Researcher: The target is a helix-turn-helix domain-containing protein from Enterobacterales: MNREMMTLPEVARYIGVAPATLVRVLCNRGSLDGVPLPEAVDKAPPGRRHWLFHEVRQFRHALERARHQV

The starting binder is a nanobody: QVQLVESGGGLVQPGGSLRLSCAASGSISSFNIVGWYRQAPGEQRESVASMTRAGITDYADSVKGRFTISRDNAKNTVALQMNSLKPEDTAVYYCHATKKREIYTVLYWGQGTQVTVSS

Backbone model:
């Protein structure tokens, strides 16, 4: 459903990193382990930004693939 | 089914004021966050003002000191008082609300109301 979103703490929990790690990723280059974080659906401060749940799920899958290729 | 209906938009001169209102079909106190976003043509929706269930407010830097969000739980409404309006405030304004679930957040939007600031 396109109303299902994740906030930054929810994304962090879902992919298994500390929220502070994601804040640093957003401030620097928007990538984690070489995989770009999906674009948020809105312009907001990081603590109020929303990501589509479906895209975060794809992002986690890509992170897992990147780790297995090493 | 959650419905949010905005009202109060219109045409106003620079320096003028408008008050937007949002009526919710469900209890507004059931939402974790309520607030206002805006979208100008060709732009992504931008957070303008938000309020938590506890009443903690947050504003975009571009509107601080000029806009005030308020909530009336008895009337089941959220309002945005907009003062000292500028042409760059021209946008469609959306009421929004969120409900937190176990692993994700459900985001609800209104239909939007046009605000035009023009001399």
């Amino acid at each position: 459903m396109n109303r299902e979103m994740m906030t930054l703490p929810e994304v962090a929990r879902y992919i298994g990193v500390a929220p502070a790690t994601l804040v640093r990723v957003l401030c620097n280059r928007g990538s984690l382990d070489g995989v770009p974080l999906p674009e948020a659906v809105d312009k907001a401060p990081p603590g109020r930004r929303h990501w589509l749940f479906h895209e975060v799920r794809q992002f986690r899958h890509a992170l897992e693939r990147a780790r297995h290729q090493v | 089914q959650v419905q949010l209906v905005e009202s109060g938009g219109g045409l106003v001169q620079p320096g003028g004021s408008l008050r937007l209102s949002c009526a919710a079909s469900g209890s507004i106190s059931s939402f974790n966050i309520v607030g206002w976003y805006r979208q100008a043509p060709g732009e992504q929706r931008e957070s303008v003002a938000s309020m938590t269930r506890a009443g903690i407010t947050d504003y975009a830097d571009s509107v601080k000191g000029r806009f005030t969000i308020s909530r009336d739980n008895a009337k089941n409404t959220v309002a945005l008082q907009m003062n000292s309006l500028k042409p760059e405030d021209t946008a469609v304004y959306y009421c929004h609300a969120t409900k937190k679930r176990e692993i994700y957040t459900v985001l609800y939007w209104g239909q939007g109301t046009q605000v035009t600031v023009s001399s």

How does it sit on the target?

Modeller: It uses both CDR3 and its framework. With residues numbered sequentially along each chain, the backbones of binder T105 and L107 pair with those of target M5 and R3, while binder I103 and Y104 rest on target F53. Framework residues Y37 and Q44 to S47 meet the target loop from A40 to A44, and D58 in CDR2 forms a salt bridge with target R48. All structures and binding effects here are computational estimates that experiments would have to confirm. Each variant is compared with the reference, the best design so far.

Researcher: Binder K100, in CDR3, only grazes target E10. What does K100H do?

Modeller: It ranks worse, and the variant has no reliable placement on the target. Histidine is shorter and mostly uncharged, so it may give up a useful attraction to the glutamate. The starting design remains the reference.

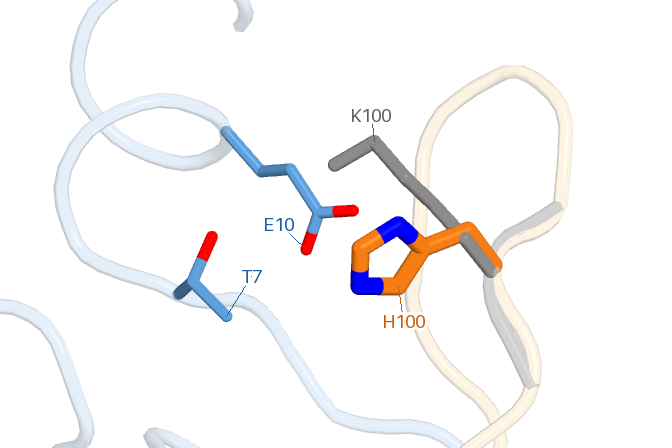
Binder swap K100H near target T7 and E10, with the old side chain gray, the new one orange and target residues blue. The close-ups each come from a single predicted structure, whose polar contacts are dashed; the text goes by what most predictions agree on, which may be fewer bonds.

Researcher: D58 lies against target R48 and pairs with its charge. How about D58N?

Modeller: That is predicted to impair binding severely, leaving the arrangement of the complex uncertain. Asparagine keeps the shape but drops the charge, so it probably loses the salt bridge with nothing to offer in exchange.

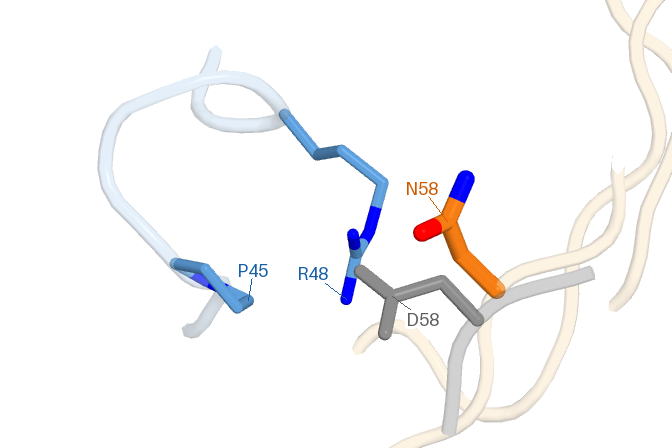
Binder swap D58N beside target P45 and R48.

Researcher: In CDR3, Y104 hydrogen bonds to target E4 and leans on both E4 and F53. What happens with Y104M?

Modeller: The variant is a much poorer predicted binder, with no trustworthy binding position. Methionine has neither the ring nor the hydroxyl, and the site may depend on having both in the geometry tyrosine provides.

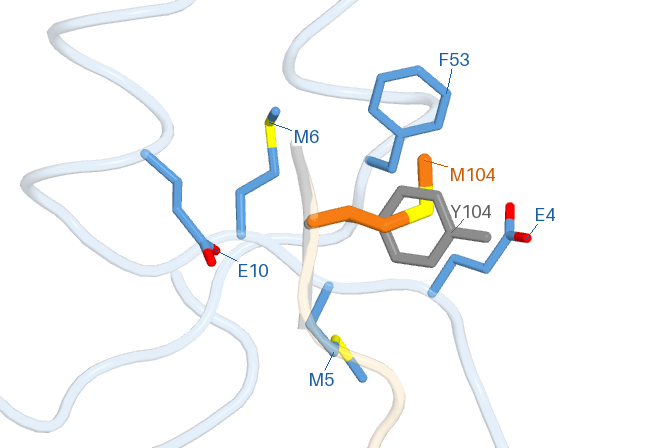
Binder swap Y104M among target E4, M5, M6, E10 and F53.

Researcher: Take S50P+E102Q+V106H. S50 in CDR2 brushes target R48, while E102 and V106 in CDR3 are just within reach of target R13 and R3, respectively.

Modeller: Together they rank far worse, and the prediction settles on no clear complex. The swaps constrain a backbone, remove a negative charge and introduce a polar ring, but this variant cannot tell us which matters.

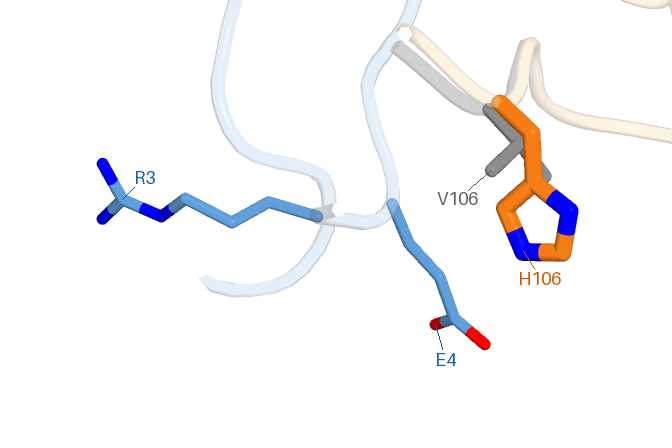
Binder swap V106H beside target R3 and E4.

Researcher: And S50T alone, at that light contact with target R48?

Modeller: Predicted binding suffers heavily, and the docking becomes unreliable. Threonine adds only a methyl group. Its branching might sit badly here, but the faint original contact does not explain so large an effect.

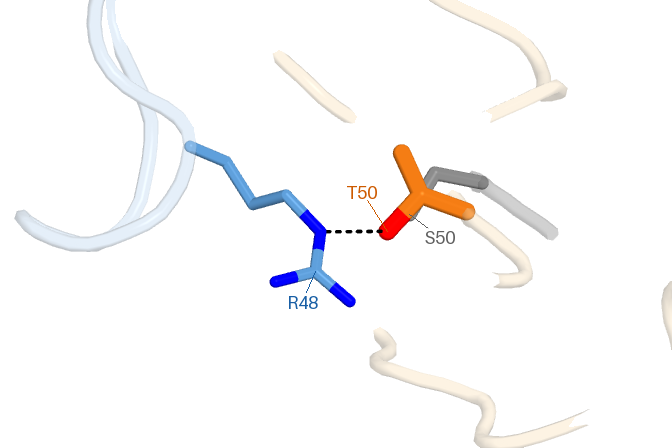
Binder swap S50T near target R48.

Researcher: V106 has only a glancing contact with target R3. What about V106Y?

Modeller: It ranks far worse, with no dependable structure for the complex. Position 106 lies between the binder residues that pair with the target's backbone, so a bulky ring might disturb that alignment.

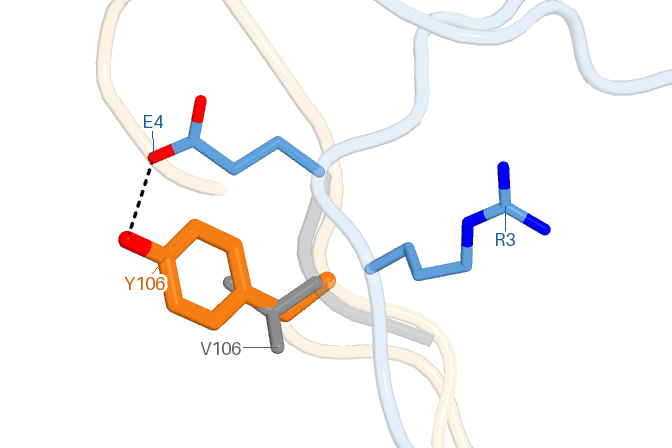
Binder swap V106Y beside target R3 and E4.

Researcher: Its neighbor T105 bonds to target M5 through the backbone and also hydrogen bonds to target E10. How does T105D fare?

Modeller: It is a far poorer predicted binder whose position on the target is unresolved. Aspartate would put a negative charge next to E10, probably turning a hydrogen bond into repulsion. It also suits an extended backbone less well than threonine does.

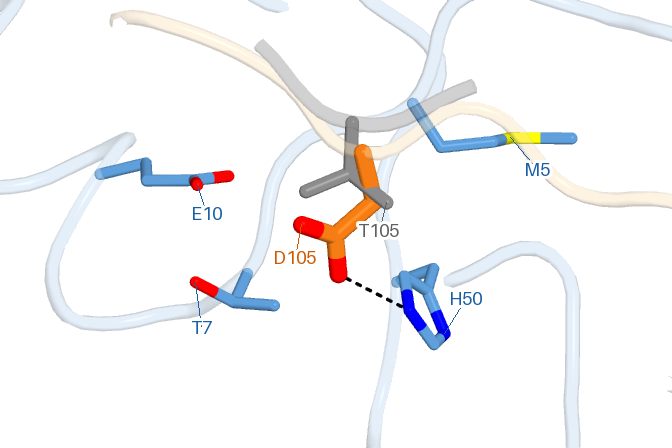
Binder swap T105D among target M5, T7, E10 and H50.

Researcher: Consider R101I+Y104L+V106Y, all in CDR3. R101 skims target E10, Y104 engages E4 and F53, and V106 is at the edge of R3.

Modeller: The combination ranks far worse and yields no convincing complex. V106Y does comparable harm alone, so the result says little about the other swaps, though losing the tyrosine at 104 could contribute.

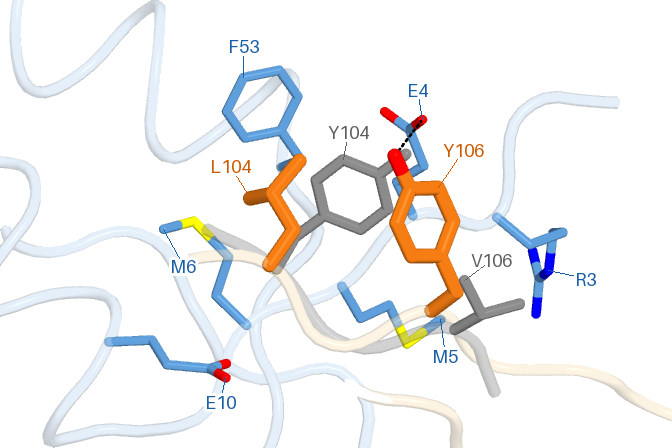
Binder swaps Y104L and V106Y with target R3, E4, M5, M6, E10 and F53.

Researcher: What if V106, with its slight reach toward target R3, takes the swap V106L?

Modeller: The ranking is essentially unchanged. Leucine settles against target R3 and E4, while binder Q44 loses its hydrogen bond to the backbone of target V41. A modest aliphatic side chain seems to fit, but with no net gain the reference keeps valine.

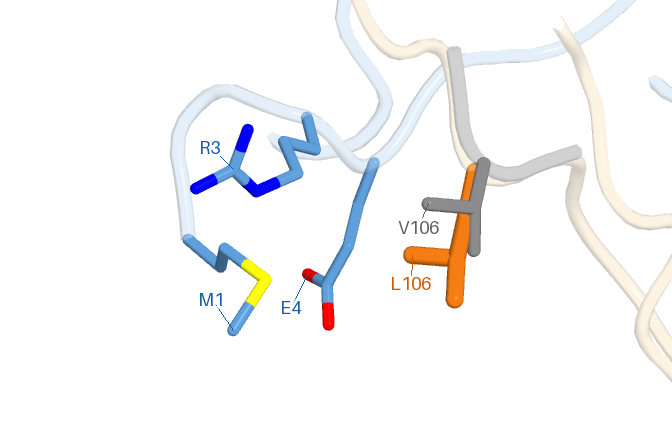
Binder swap V106L near target M1, R3 and E4.

Researcher: R101 makes only marginal contact with target E10. What does R101P do?

Modeller: It is predicted to impair binding sharply, and no binding mode stands out. Proline could distort CDR3, and removing a positive charge near E10 may also cost something. The contacts cannot separate those possibilities.

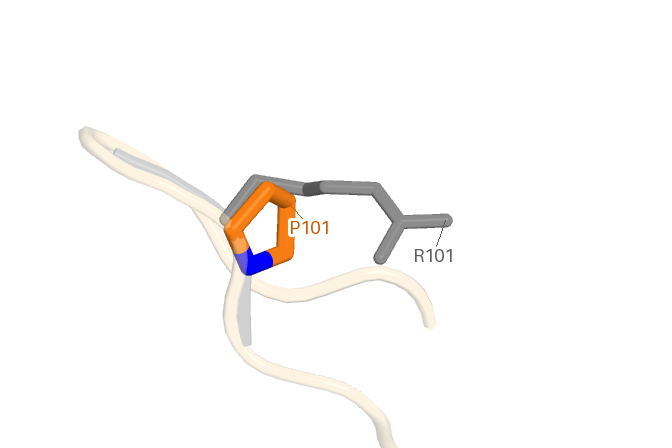
Binder swap R101P, with no target residue close enough to be drawn.

Researcher: Back to D58 and its salt bridge with target R48. How does D58W compare?

Modeller: It ranks better and becomes the reference. Tryptophan lies against target P45 and R48. Elsewhere, binder Y37 gains a hydrogen bond to target H50, and binder S47 loses contact with target A44. A broad aromatic face suits both proline and arginine, and plausibly more than repays the lost salt bridge, which the small asparagine could not do.

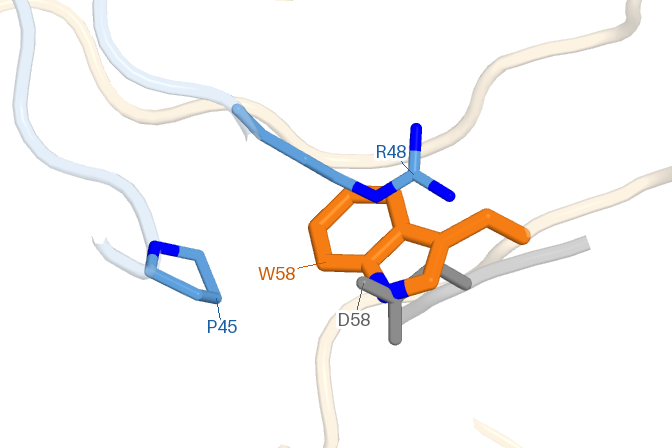
Binder swap D58W beside target P45 and R48.

Researcher: On that reference, take I103F+T105R+V106F. I103 rests on target F53, T105 bonds to M5 and E10, and V106 grazes R3.

Modeller: This is a much poorer predicted binder, without a credible placement. All the new side chains are larger and may crowd the stretch of CDR3 that lies along the target, but no one swap can be blamed.

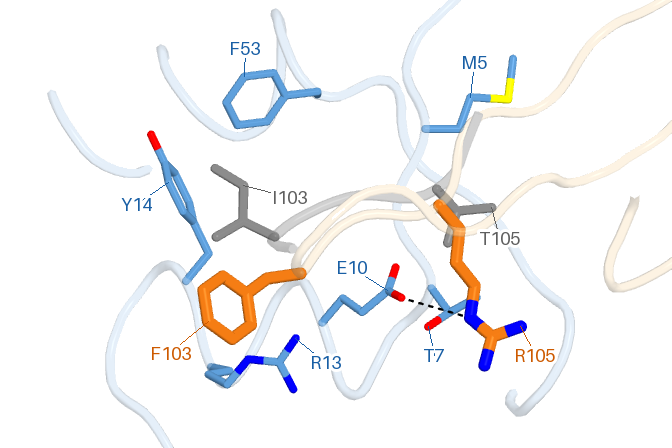
Binder swaps T105R and I103F with target M5, T7, E10, R13, Y14 and F53.

Researcher: In this reference Y104 contacts target E4, M6 and F53, still with its hydrogen bond to E4. What about Y104W?

Modeller: It ranks far worse, and where the binder sits becomes unclear. Being aromatic is apparently not enough. Tryptophan is wider and holds its hydrogen bond donor in a different place, which, together with the methionine result, suggests a site fitted to tyrosine.

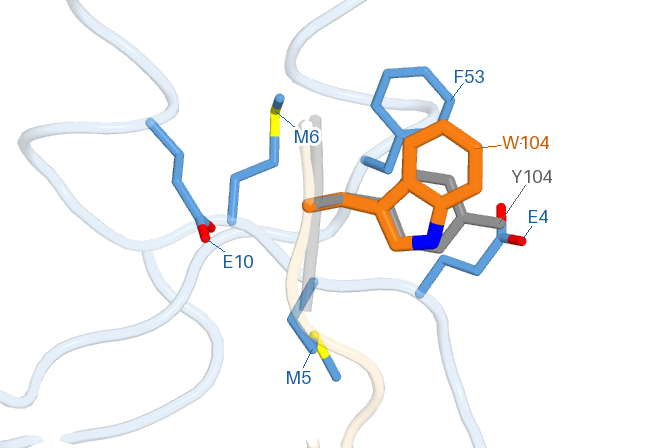
Binder swap Y104W among target E4, M5, M6, E10 and F53.

Researcher: V106 still just reaches target R3. And V106T?

Modeller: That is predicted to impair binding. Threonine contacts target N2, binder Y108 moves from target R3 to N2, and binder W109 forms a backbone hydrogen bond with target M1. The target's N-terminus seems to rearrange around the more polar residue, and the new contacts apparently do not make up for the change.

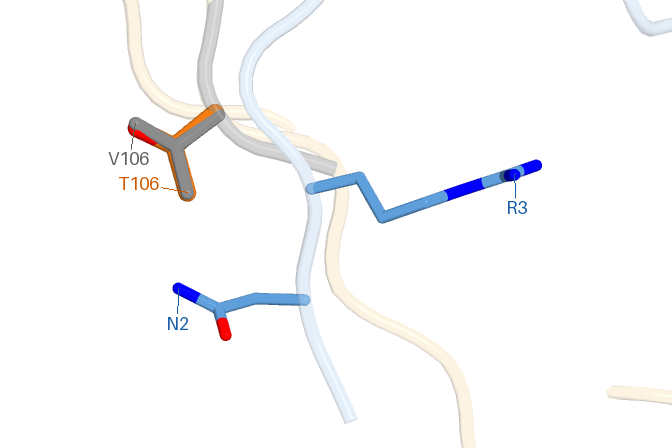
Binder swap V106T near target N2 and R3.

Researcher: I33, in CDR1, has no lasting contact with the target. What does I33D do?

Modeller: It is a better predicted binder and is carried forward as the reference. The aspartate has no lasting contact either, so the contacts do not explain the gain. A longer-range attraction to target R48 is one possibility.

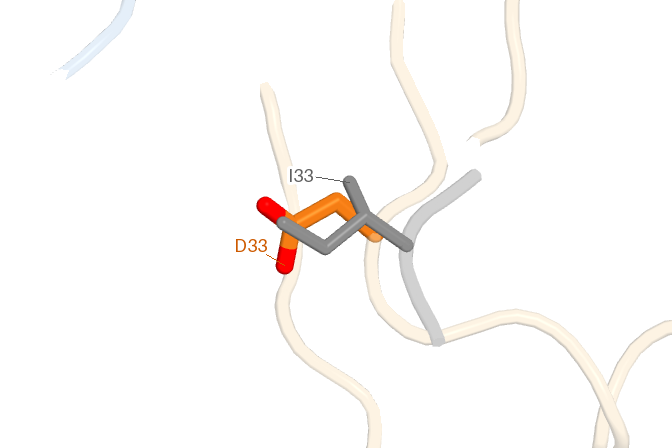
Binder swap I33D, with no target residue close enough to be drawn.

Researcher: Now S50P+T52D+I56R, all in CDR2. At this point S50 hydrogen bonds to target R48, while T52 and I56 make no consistent contact.

Modeller: The set ranks better, and the reference takes all three. P50 lies against target R48, and binder D33 now forms a salt bridge with that arginine, although binder W58 loses contact with target P45. D52 and R56 remain off the interface. The swaps may help settle R48 among D33, P50 and W58, but the credit belongs to the group.

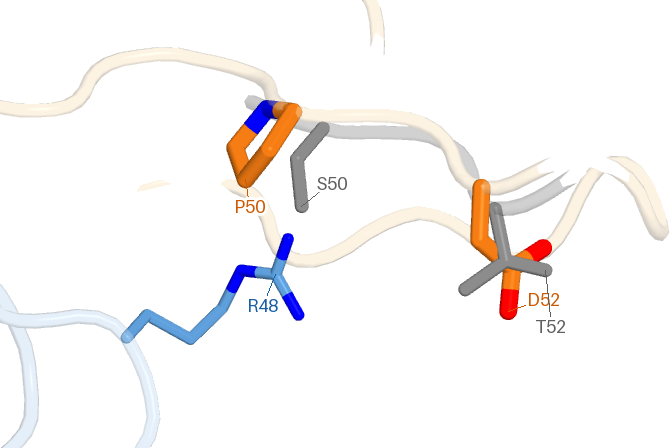
Binder swaps S50P and T52D near target R48.

Researcher: What about restoring the original residues with D33I+P50S+W58D? D33 pairs with target R48, and P50 and W58 both lie against it.

Modeller: The reversal ranks worse, so the reference stands. D58 regains its salt bridge to R48, but S50 hardly reaches the arginine and I33 makes no stable contact. Since D52 and R56 are still present, the other three residues matter as a set, probably because they surround R48 more fully than aspartate at 58 can.

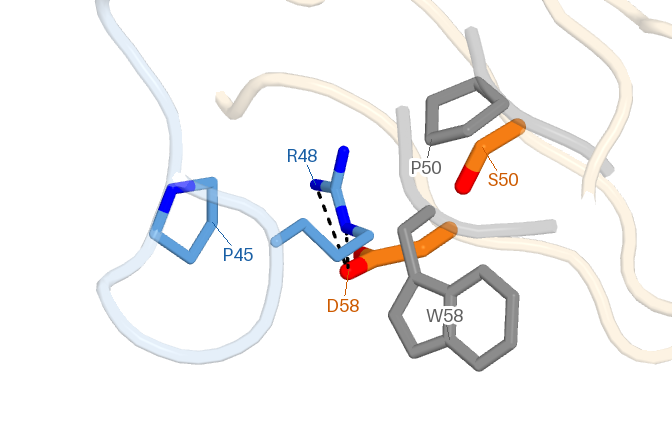
Binder swaps W58D and P50S beside target P45 and R48.

Researcher: L107, in CDR3, pairs with the backbone of target R3 and sits against target M5. How does L107F do?

Modeller: It is a poorer predicted binder. Phenylalanine keeps those interactions and reaches target H50, and binder I103 picks up target Y14. However, binder S47 loses target A44 and binder Y108 loses target R3. The larger ring may nudge the partners out of their preferred fit.

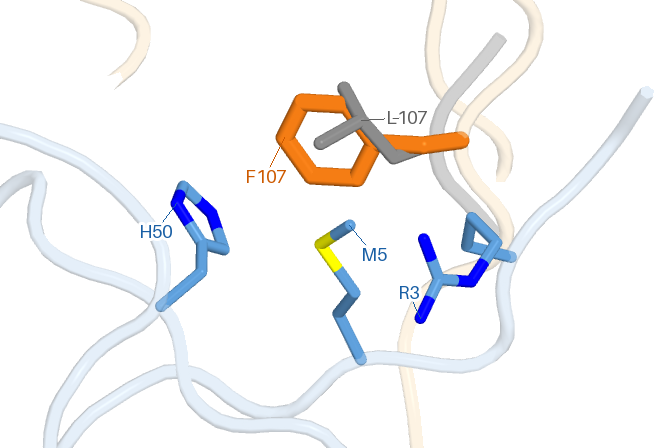
Binder swap L107F among target R3, M5 and H50.

Researcher: And L107E, replacing the same leucine against target R3 and M5?

Modeller: Predicted binding is badly impaired, with no well-defined complex. A charged side chain is probably a poor neighbor for the hydrophobic M5. With the phenylalanine result, this suggests that both size and nonpolar character count here.

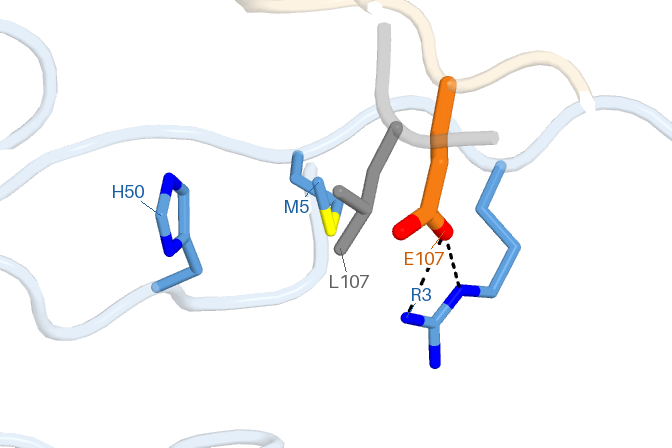
Binder swap L107E among target R3, M5 and H50.

Researcher: Which design comes out best overall?

Modeller: The one carrying I33D+S50P+T52D+I56R+D58W. It ranks far better than the start, and its interface is predicted with confidence. Its sequence is: QVQLVESGGGLVQPGGSLRLSCAASGSISSFNDVGWYRQAPGEQRESVAPMDRAGRTWYADSVKGRFTISRDNAKNTVALQMNSLKPEDTAVYYCHATKKREIYTVLYWGQGTQVTVSS

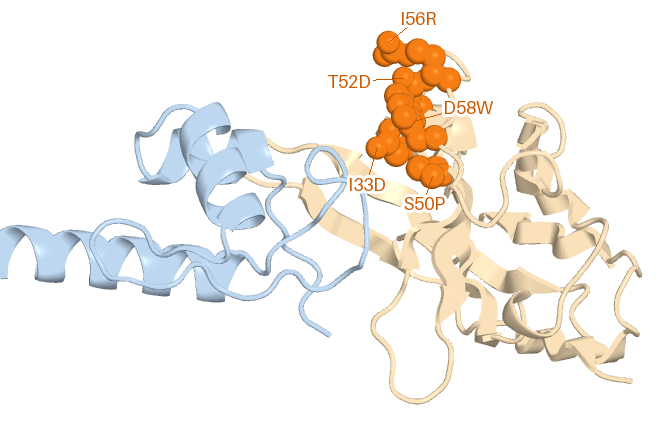
The whole final complex, with the target pale blue, the binder pale orange and side chains that differ from the start as orange spheres.

Researcher: So what does this target want from a binder?

Modeller: The predictions favor keeping CDR3 as it starts. Binder T105 and L107 pair with the backbone of target M5 and R3, with the threonine also bonding to target E10 and the leucine covering M5. Position 104 favors tyrosine for target E4 and F53, and position 100 favors lysine, which forms a salt bridge with E10 in the final model. Position 106 does best with valine or leucine. Binder I103 and Y108 rest on target F53 and R3, and framework Y37 and Q44 to S47 hold the target's A40 to A44 loop, though none of these is varied alone.

The predicted gains come from CDR1 and CDR2, around target R48. The favored arrangement offers that arginine a negative charge from D33, a compact nonpolar surface from P50 and an aromatic face from W58, with D52 and R56 present but not individually assessed.

The predictions argue against negative charge at 105 or 107, bulky rings at 106 or 107, threonine at 50 or 106, proline at 101, asparagine at 58, histidine at 100 and replacing Y104. They also caution against judging a position by its contacts alone, since residues that hardly reach the target can still change predicted binding considerably.